# A minibinder against a Brachybacterium DUF4232 protein

The binder covers a patch of strands and adjoining loops on a DUF4232 domain-containing protein from Brachybacterium. It is an 84-residue minibinder that initially makes contact mainly through its first helix. All structures and binding outcomes here are computer predictions, not measurements.

Target sequence: MKELSFDETAPVADELVVEVVAVDSVTAGRDIPGEVRGPAVKVQIQVENVGDRPVDTSGASVNLTYGDDDRIPAPAVVDDTSAVLPFSLEPGDTAVATYTFSVPLDYAGNVRIMVDVLAEEPDVVFTGPRP

Starting binder: HDEEEEELELEFEIEDEKGRVPIRVEISLPEDADEEERKEFLEAVRFYINQVKFLLKMYEDNPKIRVQLLIILVKLLRILAKNQ

Predicted structure:
């Protein structure tokens, strides 16, 4: 598994280019009785189709772990800024996925962002400091 | 089934053996939701399906957690199938 920094780009096969365009510390959570909003990391991932045919991106996912060697899965938080990739990405088109993950405020280590855009290709992993 | 007698609501939380909560879902679709609200709800369902699939890989050696994840996955997939 190859890990990239947040400022690197990742070609995936001859079809896609993946990059992180933002990693931000936010307060997130739904405003629902009994639920407490909490510290989170918002991740924006850009995917461009650099090939010459449509790519099926309906199964794509973005996930985050923290805790360094413990690789603790961060729970996803869905709000009005959340955006998944489209079902299909046309040649030359670009899309941005927005994911928010609950990460404790006192965690100051690295986070790992795993991007799975094509099932038969390895995941792309971006690593960097918690924002 | 055509008269929609209930609001659609998903609420679940899974706690692992270390007391961590790798996934928490609480979403609902009111009966009077418009087309845009239905679209947003279904996009949230897709979002959680992808999270559950990731967690199924992460917890591949934990049958207790996997059973809970699979139950929720089936519920989420049924919602997508009924609302295409």
């Amino acid at each position: 598994m190859k890990e990239l920094s947040f400022d690197e780009t990742a070609p995936v096969a001859d079809e896609l280019v993946v990059e992180v365009v933002a990693v931000d510390s936010v307060t997130a959570g739904r405003d629902i009785p009994g639920e407490v909003r909490g510290p989170a990391v918002k991740v924006q991932i850009q995917v461009e189709n650099v090939g010459d045919r449509p790519v099926d991106t309906s199964g794509a996912s973005v996930n985050l772990t923290y805790g360094d060697d413990d690789r603790i899965p961060a729970p996803a938080v869905v709000d009005d800024t959340s955006a998944v990739l489209p079902f299909s990405l046309e040649p030359g088109d670009t899309a941005v996925a927005t994911y928010t993950f609950s990460v404790p405020l006192d965690y100051a280590g690295n986070v790992r962002i795993m991007v799975d855009v094509l099932a038969e290709e390895p995941d792309v992993v971006f690593t960097g400091p918690r924002p | 089934h055509d008269e929609e007698e209930e609001e659609l609501e998903l609420e679940f939380e899974i706690e692992d053996e270390k007391g961590r909560v790798p996934i928490r879902v609480e979403i609902s679709l009111p009966e009077d939701a418009d087309e845009e609200e239905r679209k947003e709800f279904l996009e949230a369902v897709r979002f959680y399906i992808n999270q559950v699939k990731f967690l199924l890989k992460m917890y591949e050696d934990n049958p207790k957690i996997r059973v809970q994840l699979l139950i929720i996955l089936v519920k989420l997939l049924r919602i997508l199938a009924k609302n295409q």

Each trial mutates the current lead, initially the starting binder, and is compared with it.

## 1. Position 24

Introducing R to K at position 24 is predicted to leave binding intact. The arginine, on the binder's second strand, has no consistent target contact, and the similarly charged lysine only grazes target A76. The lead stands.

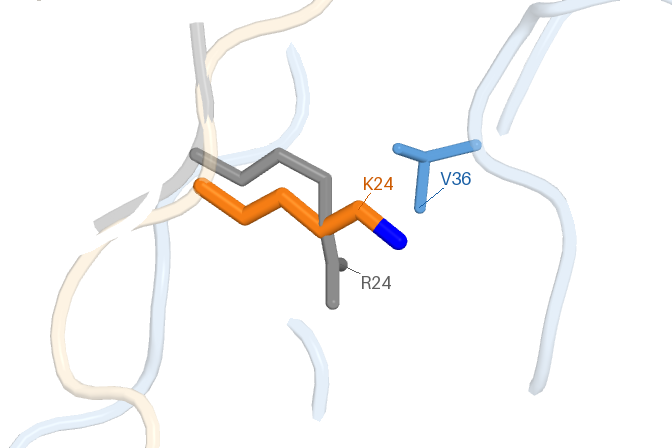
R to K at position 24 near target V36, with the old side chain gray, the new one orange and target residues blue. Here and below, any dashes link polar atoms that lie close in one sampled model; only those that persist from model to model count as bonds in the text.

## 2. Position 57

The first helix receives K to R at position 57, and the computed outcome is no change. Lysine brushes target D116 and D123, whereas arginine forms salt bridges with them. The cost of shedding water may offset the attraction. The mutation is not kept.

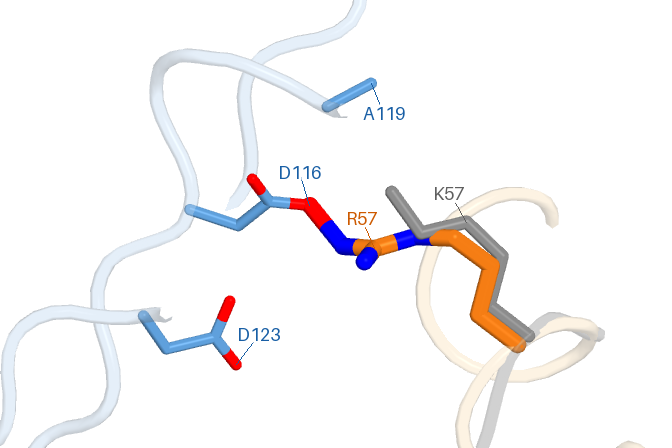
K to R at position 57, with the old binder overlaid on the new pose, near target D116, A119 and D123.

## 3. Position 27

Relative to the current lead, I to T at position 27 seems to leave modelled complex formation unaffected. This second-strand residue loses only a faint contact with target R30. Isoleucine stays.

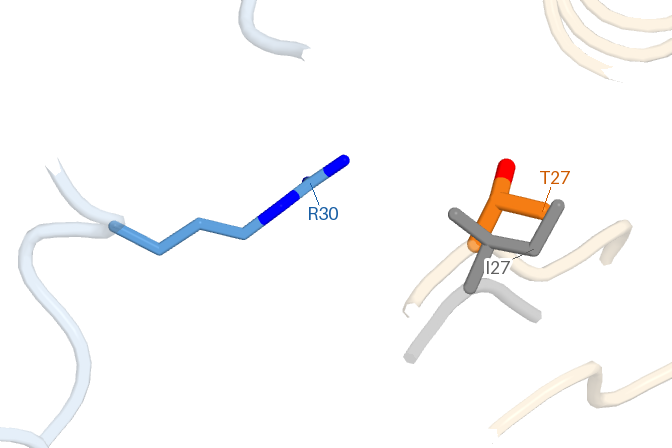
I to T at position 27, with target R30.

## 4. Position 20

Swapping R to W at position 20 is expected to give an equally good binder. The loop arginine rests against target I72. Tryptophan also reaches target D70, but binder L55 loses target P73, possibly cancelling any benefit. The lead stands.

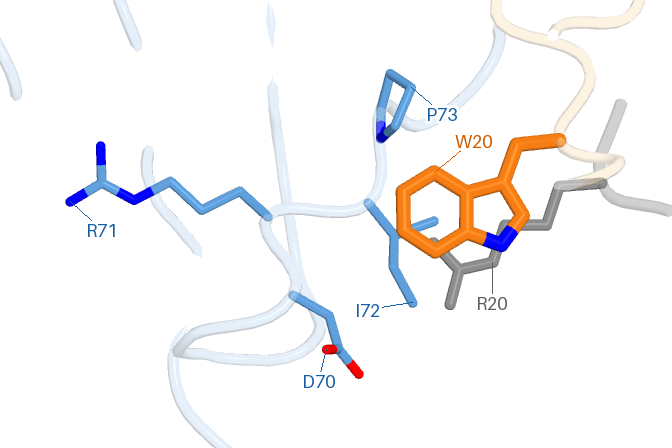
R to W at position 20, with target D70, R71, I72 and P73.

## 5. Position 26

Introducing E to K at position 26 should preserve binding, according to the prediction. The second-strand glutamate skims target I32 and E35, while lysine lies against target G34. Charge appears unimportant here, and glutamate stays.

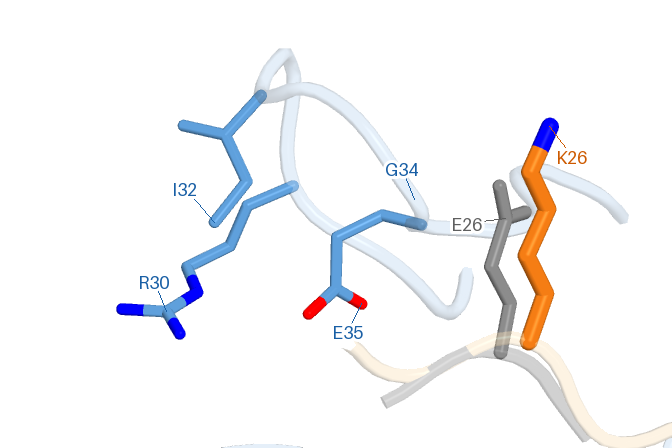
E to K at position 26, with target R30, I32, G34 and E35.

## 6. Positions 26, 27 and 51

The mutations are E to R at position 26, I to V at position 27 and Q to N at position 51. Predicted binding is about the same. On the strand, arginine only grazes target G34 and E35, and valine loses the faint contact with target R30. On the first helix, asparagine retains glutamine's contact with target A76 and hydrogen-bonds to target N63, so a shorter amide seems acceptable. None is kept.

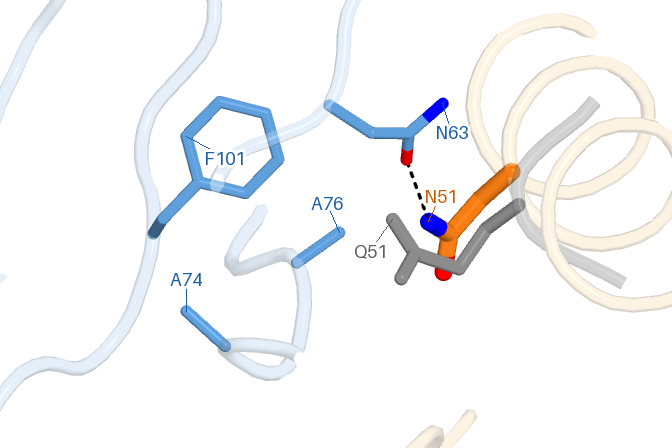
Q to N at position 51, with target N63, A74, A76 and F101.

## 7. Positions 46, 54 and 59

Together, R to L at position 46, F to Q at position 54 and Y to F at position 59 appear to disfavor the modelled complex. In the current lead's first helix, R46 meets target F87 and F54 covers target N63 and M114, while loop residue Y59 grazes target P73. The variant cannot be placed reliably on the target. Losing the ring against methionine is a plausible cause, but no mutation is isolated, and all are dropped.

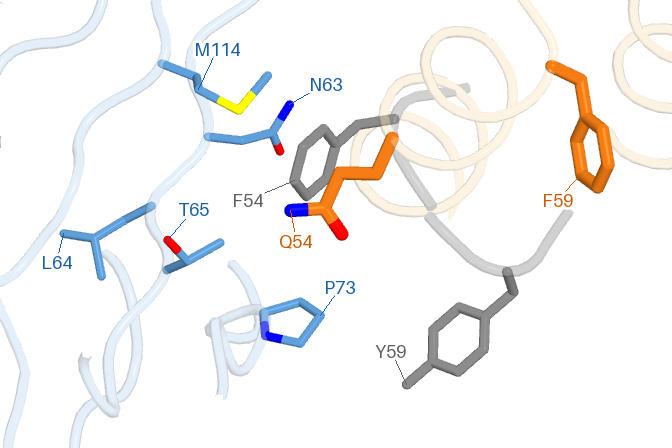
F to Q at position 54 and Y to F at position 59, with target N63, L64, T65, P73 and M114.

## 8. Position 47

Swapping F to I at position 47 is predicted to make a far stronger binder. This first-helix phenylalanine contacts target A76, V78, V84 and Y99. Isoleucine gives up A76 but keeps the rest, and binder E43 now reaches target V84. A smaller, branched side chain probably fits this hydrophobic patch better and lets the helix settle. This becomes the current lead.

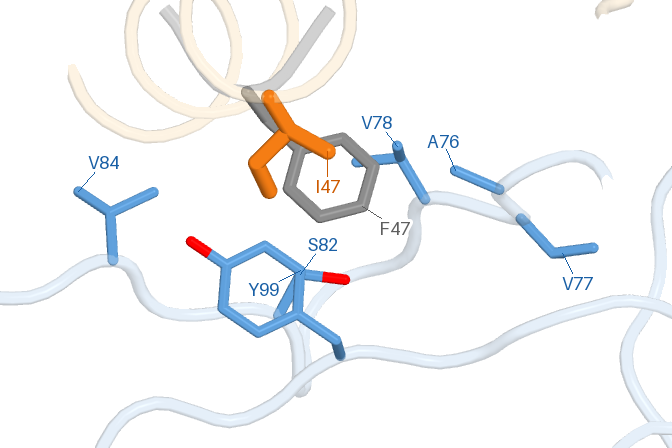
F to I at position 47, with target A76, V77, V78, S82, V84 and Y99.

## 9. Positions 13, 20 and 24

Introducing E to A at position 13, R to E at position 20 and R to K at position 24 lowers predicted binding. Position 13, on the first strand, has no lasting target contact either way. Position 20 loses target I72, and position 24 its light contact with target P75 and A76, although binder P22 gains P75. Glutamate might be repelled by nearby target D70, but the effects cannot be separated. The lead stands.

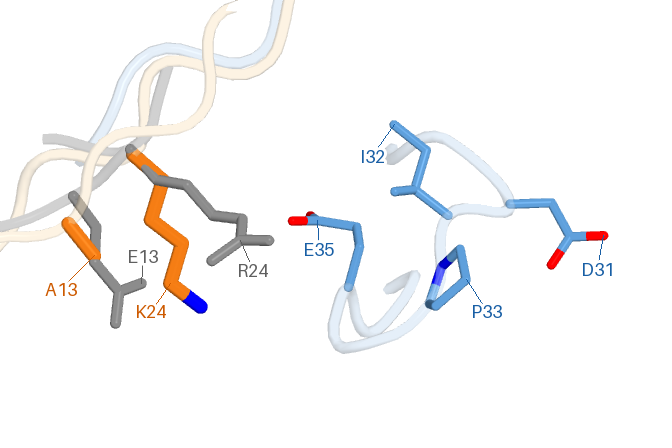
R to K at position 24 and E to A at position 13, with target D31, I32, P33 and E35.

## 10. Position 22

The second strand receives P to V at position 22, and computed binding improves. Both residues sit against target P73, but now binder V21 reaches target P75 and binder Y59 closes on P73. Meanwhile binder R46 loses target F87, and binder N50 its hydrogen bond to the target A60 backbone. Valine suits a strand better than proline and may help seat this region against the target's prolines. The mutation is carried forward.

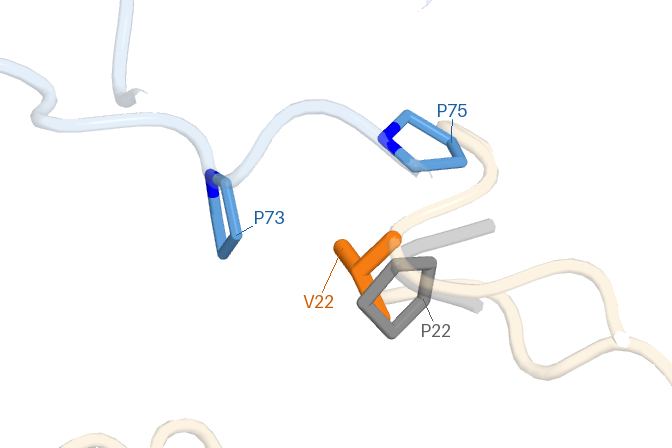
P to V at position 22, with target P73 and P75.

## 11. Position 59

Relative to the current lead, Y to R at position 59 seems to disfavor predicted complex formation. Tyrosine lies against target P73, which arginine only grazes. Aromatic rings pair well with proline, and that loss apparently outweighs gains elsewhere: binder E26 forms a salt bridge with target R30, and binder E43 and R46 meet target A83 and F87, respectively. Tyrosine stays.

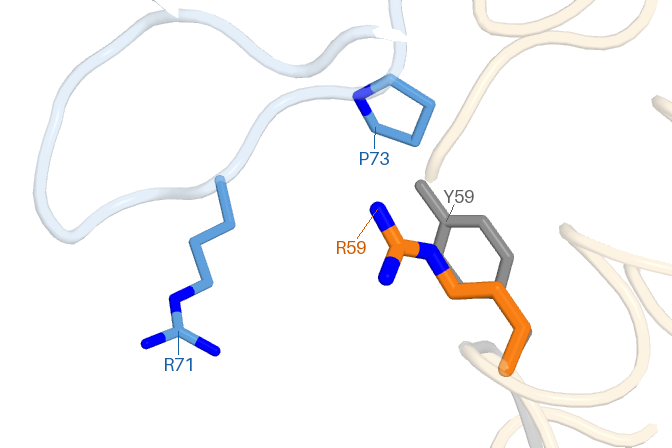
Y to R at position 59, with target R71 and P73.

## 12. Positions 20, 21 and 22

Swapping R to V at position 20, V to M at position 21 and V to L at position 22 is expected to leave a weaker binder. Methionine holds target P75, but valine only skims target I72, leucine only skims target P73 and P75, and binder Y59 loses P73. Binder R46 and N50 regain their earlier contacts. Looser packing around P73 may explain the decline, though no single mutation can be blamed. None is kept.

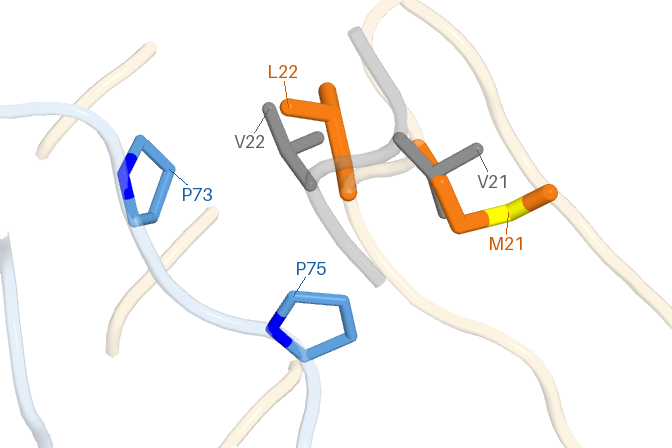
V to M at position 21 and V to L at position 22, with target P73 and P75.

## 13. Position 44

Introducing A to Y at position 44 leaves predicted binding intact. Like the first-helix alanine, tyrosine contacts target V78. It also lies against target D79 and hydrogen-bonds to the backbone of D79 and D80, while binder R46 and N50 recover their contacts. Why these additions bring no gain is unclear. Alanine stays.

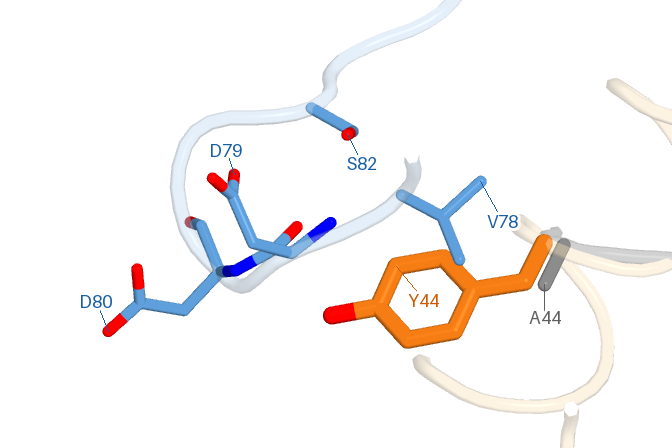
A to Y at position 44, with target V78, D79, D80 and S82.

## 14. Position 20

The loop receives R to A at position 20, with essentially no change in computed binding. Contact with target I72 fades, and the R46 and N50 contacts of the binder again return. Since tryptophan was also tolerated, arginine seems dispensable, though it stays in the lead.

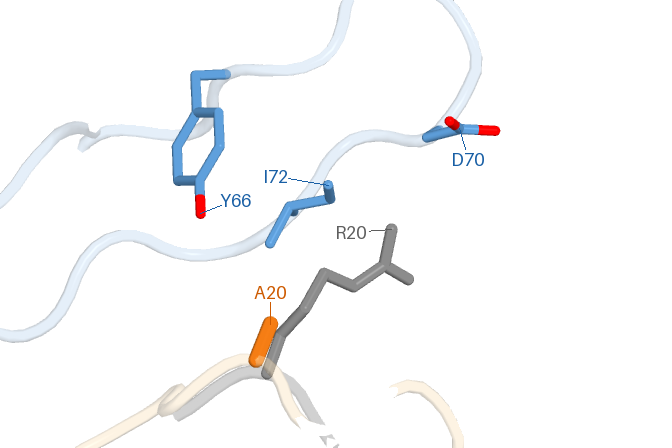
R to A at position 20, with target Y66, D70 and I72.

## 15. Position 51

Relative to the current lead, Q to T at position 51 strongly disfavors the predicted complex. Glutamine hydrogen-bonds to the backbone of target A74 and A76 and rests against P75 and A76. With threonine, no trustworthy bound arrangement emerges. Asparagine was tolerated in an earlier combination, suggesting that the site wants an amide, whose reach and bonding the short, branched threonine cannot match. Glutamine stays.

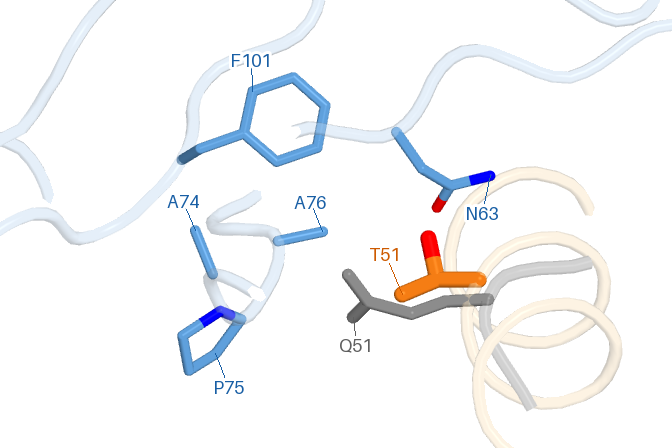
Q to T at position 51, with target N63, A74, P75, A76 and F101.

## 16. Positions 22, 58 and 75

Swapping V to I at position 22, M to H at position 58 and K to V at position 75 is predicted to give a stronger binder. Isoleucine maintains contact with target P73. So does histidine, on the first helix, which also lies against target R71 and hydrogen-bonds to its backbone. Position 75, on the second helix, has no consistent target contact before or after. Binder N50 regains its bond to target A60, and binder K57 forms a salt bridge with target D116. Histidine is a plausible contributor, but its effect is not isolated. All three are carried forward.

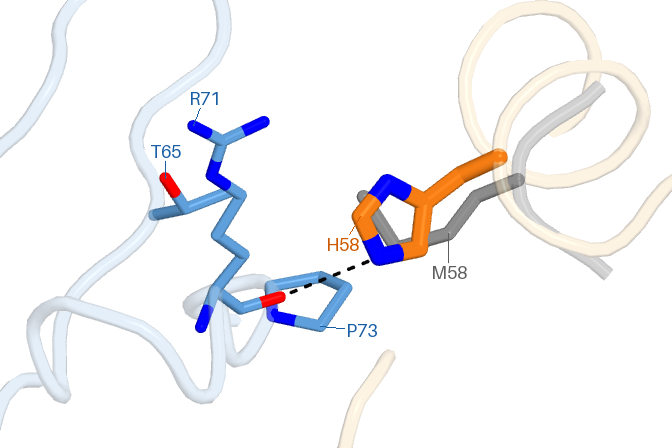
M to H at position 58, with target T65, R71 and P73.

## 17. Positions 26, 43 and 67

Introducing E to R at position 26, E to V at position 43 and V to A at position 67 leaves expected binding about the same. Arginine turns a faint contact with target E35 into a salt bridge. On the first helix, valine loses glutamate's packing and backbone hydrogen bond with target V84, merely brushing S82 and V84. Binder K57 loses target D116, and position 67, on the second helix, still makes no lasting target contact. Gains and losses may cancel, and the lead stands.

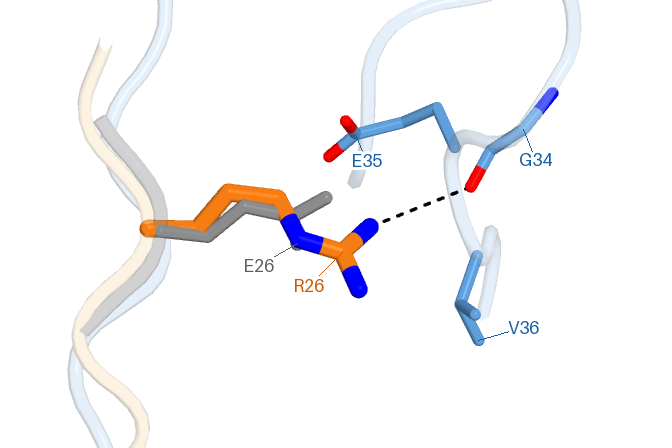
E to R at position 26, with target G34, E35 and V36.

## What the target wants

The best design comes from trial 16 and differs from the start by I22, I47, H58 and V75. It is predicted to bind far better, with a confidently modelled interface.

Final binder: HDEEEEELELEFEIEDEKGRVIIRVEISLPEDADEEERKEFLEAVRIYINQVKFLLKHYEDNPKIRVQLLIILVVLLRILAKNQ

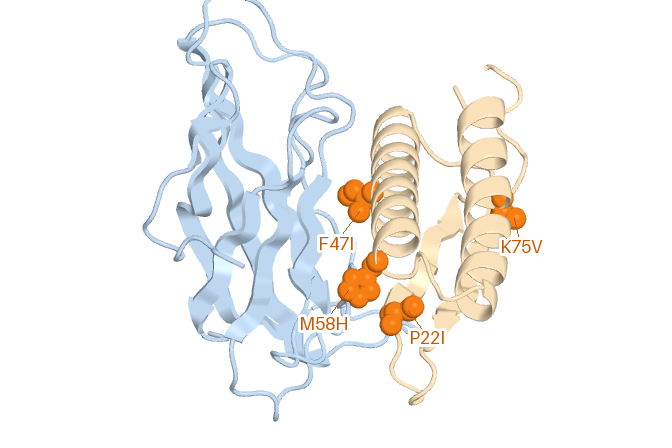
The final complex, with the target pale blue, the binder pale orange and side chains that differ from the start as orange spheres.

The predictions favor a compact, branched hydrophobe at binder position 47, against target V78, V84 and Y99, and an amide at position 51, where glutamine bonds to the target A74 and A76 backbone. Around target P73, they favor valine or isoleucine at binder position 22 and tyrosine at 59, with histidine at 58 supported only in combination. Binder F54, over target N63 and M114, looks worth keeping, although it was never changed alone.

The same predictions argue against threonine at binder position 51, arginine at 59, and a return to phenylalanine at 47 or proline at 22. Extra bulk at positions 20 and 44 and new salt bridges from 26 and 57 bring no clear computed gain, so close fit at the hydrophobic patch and the target's prolines appears to matter more than added contacts.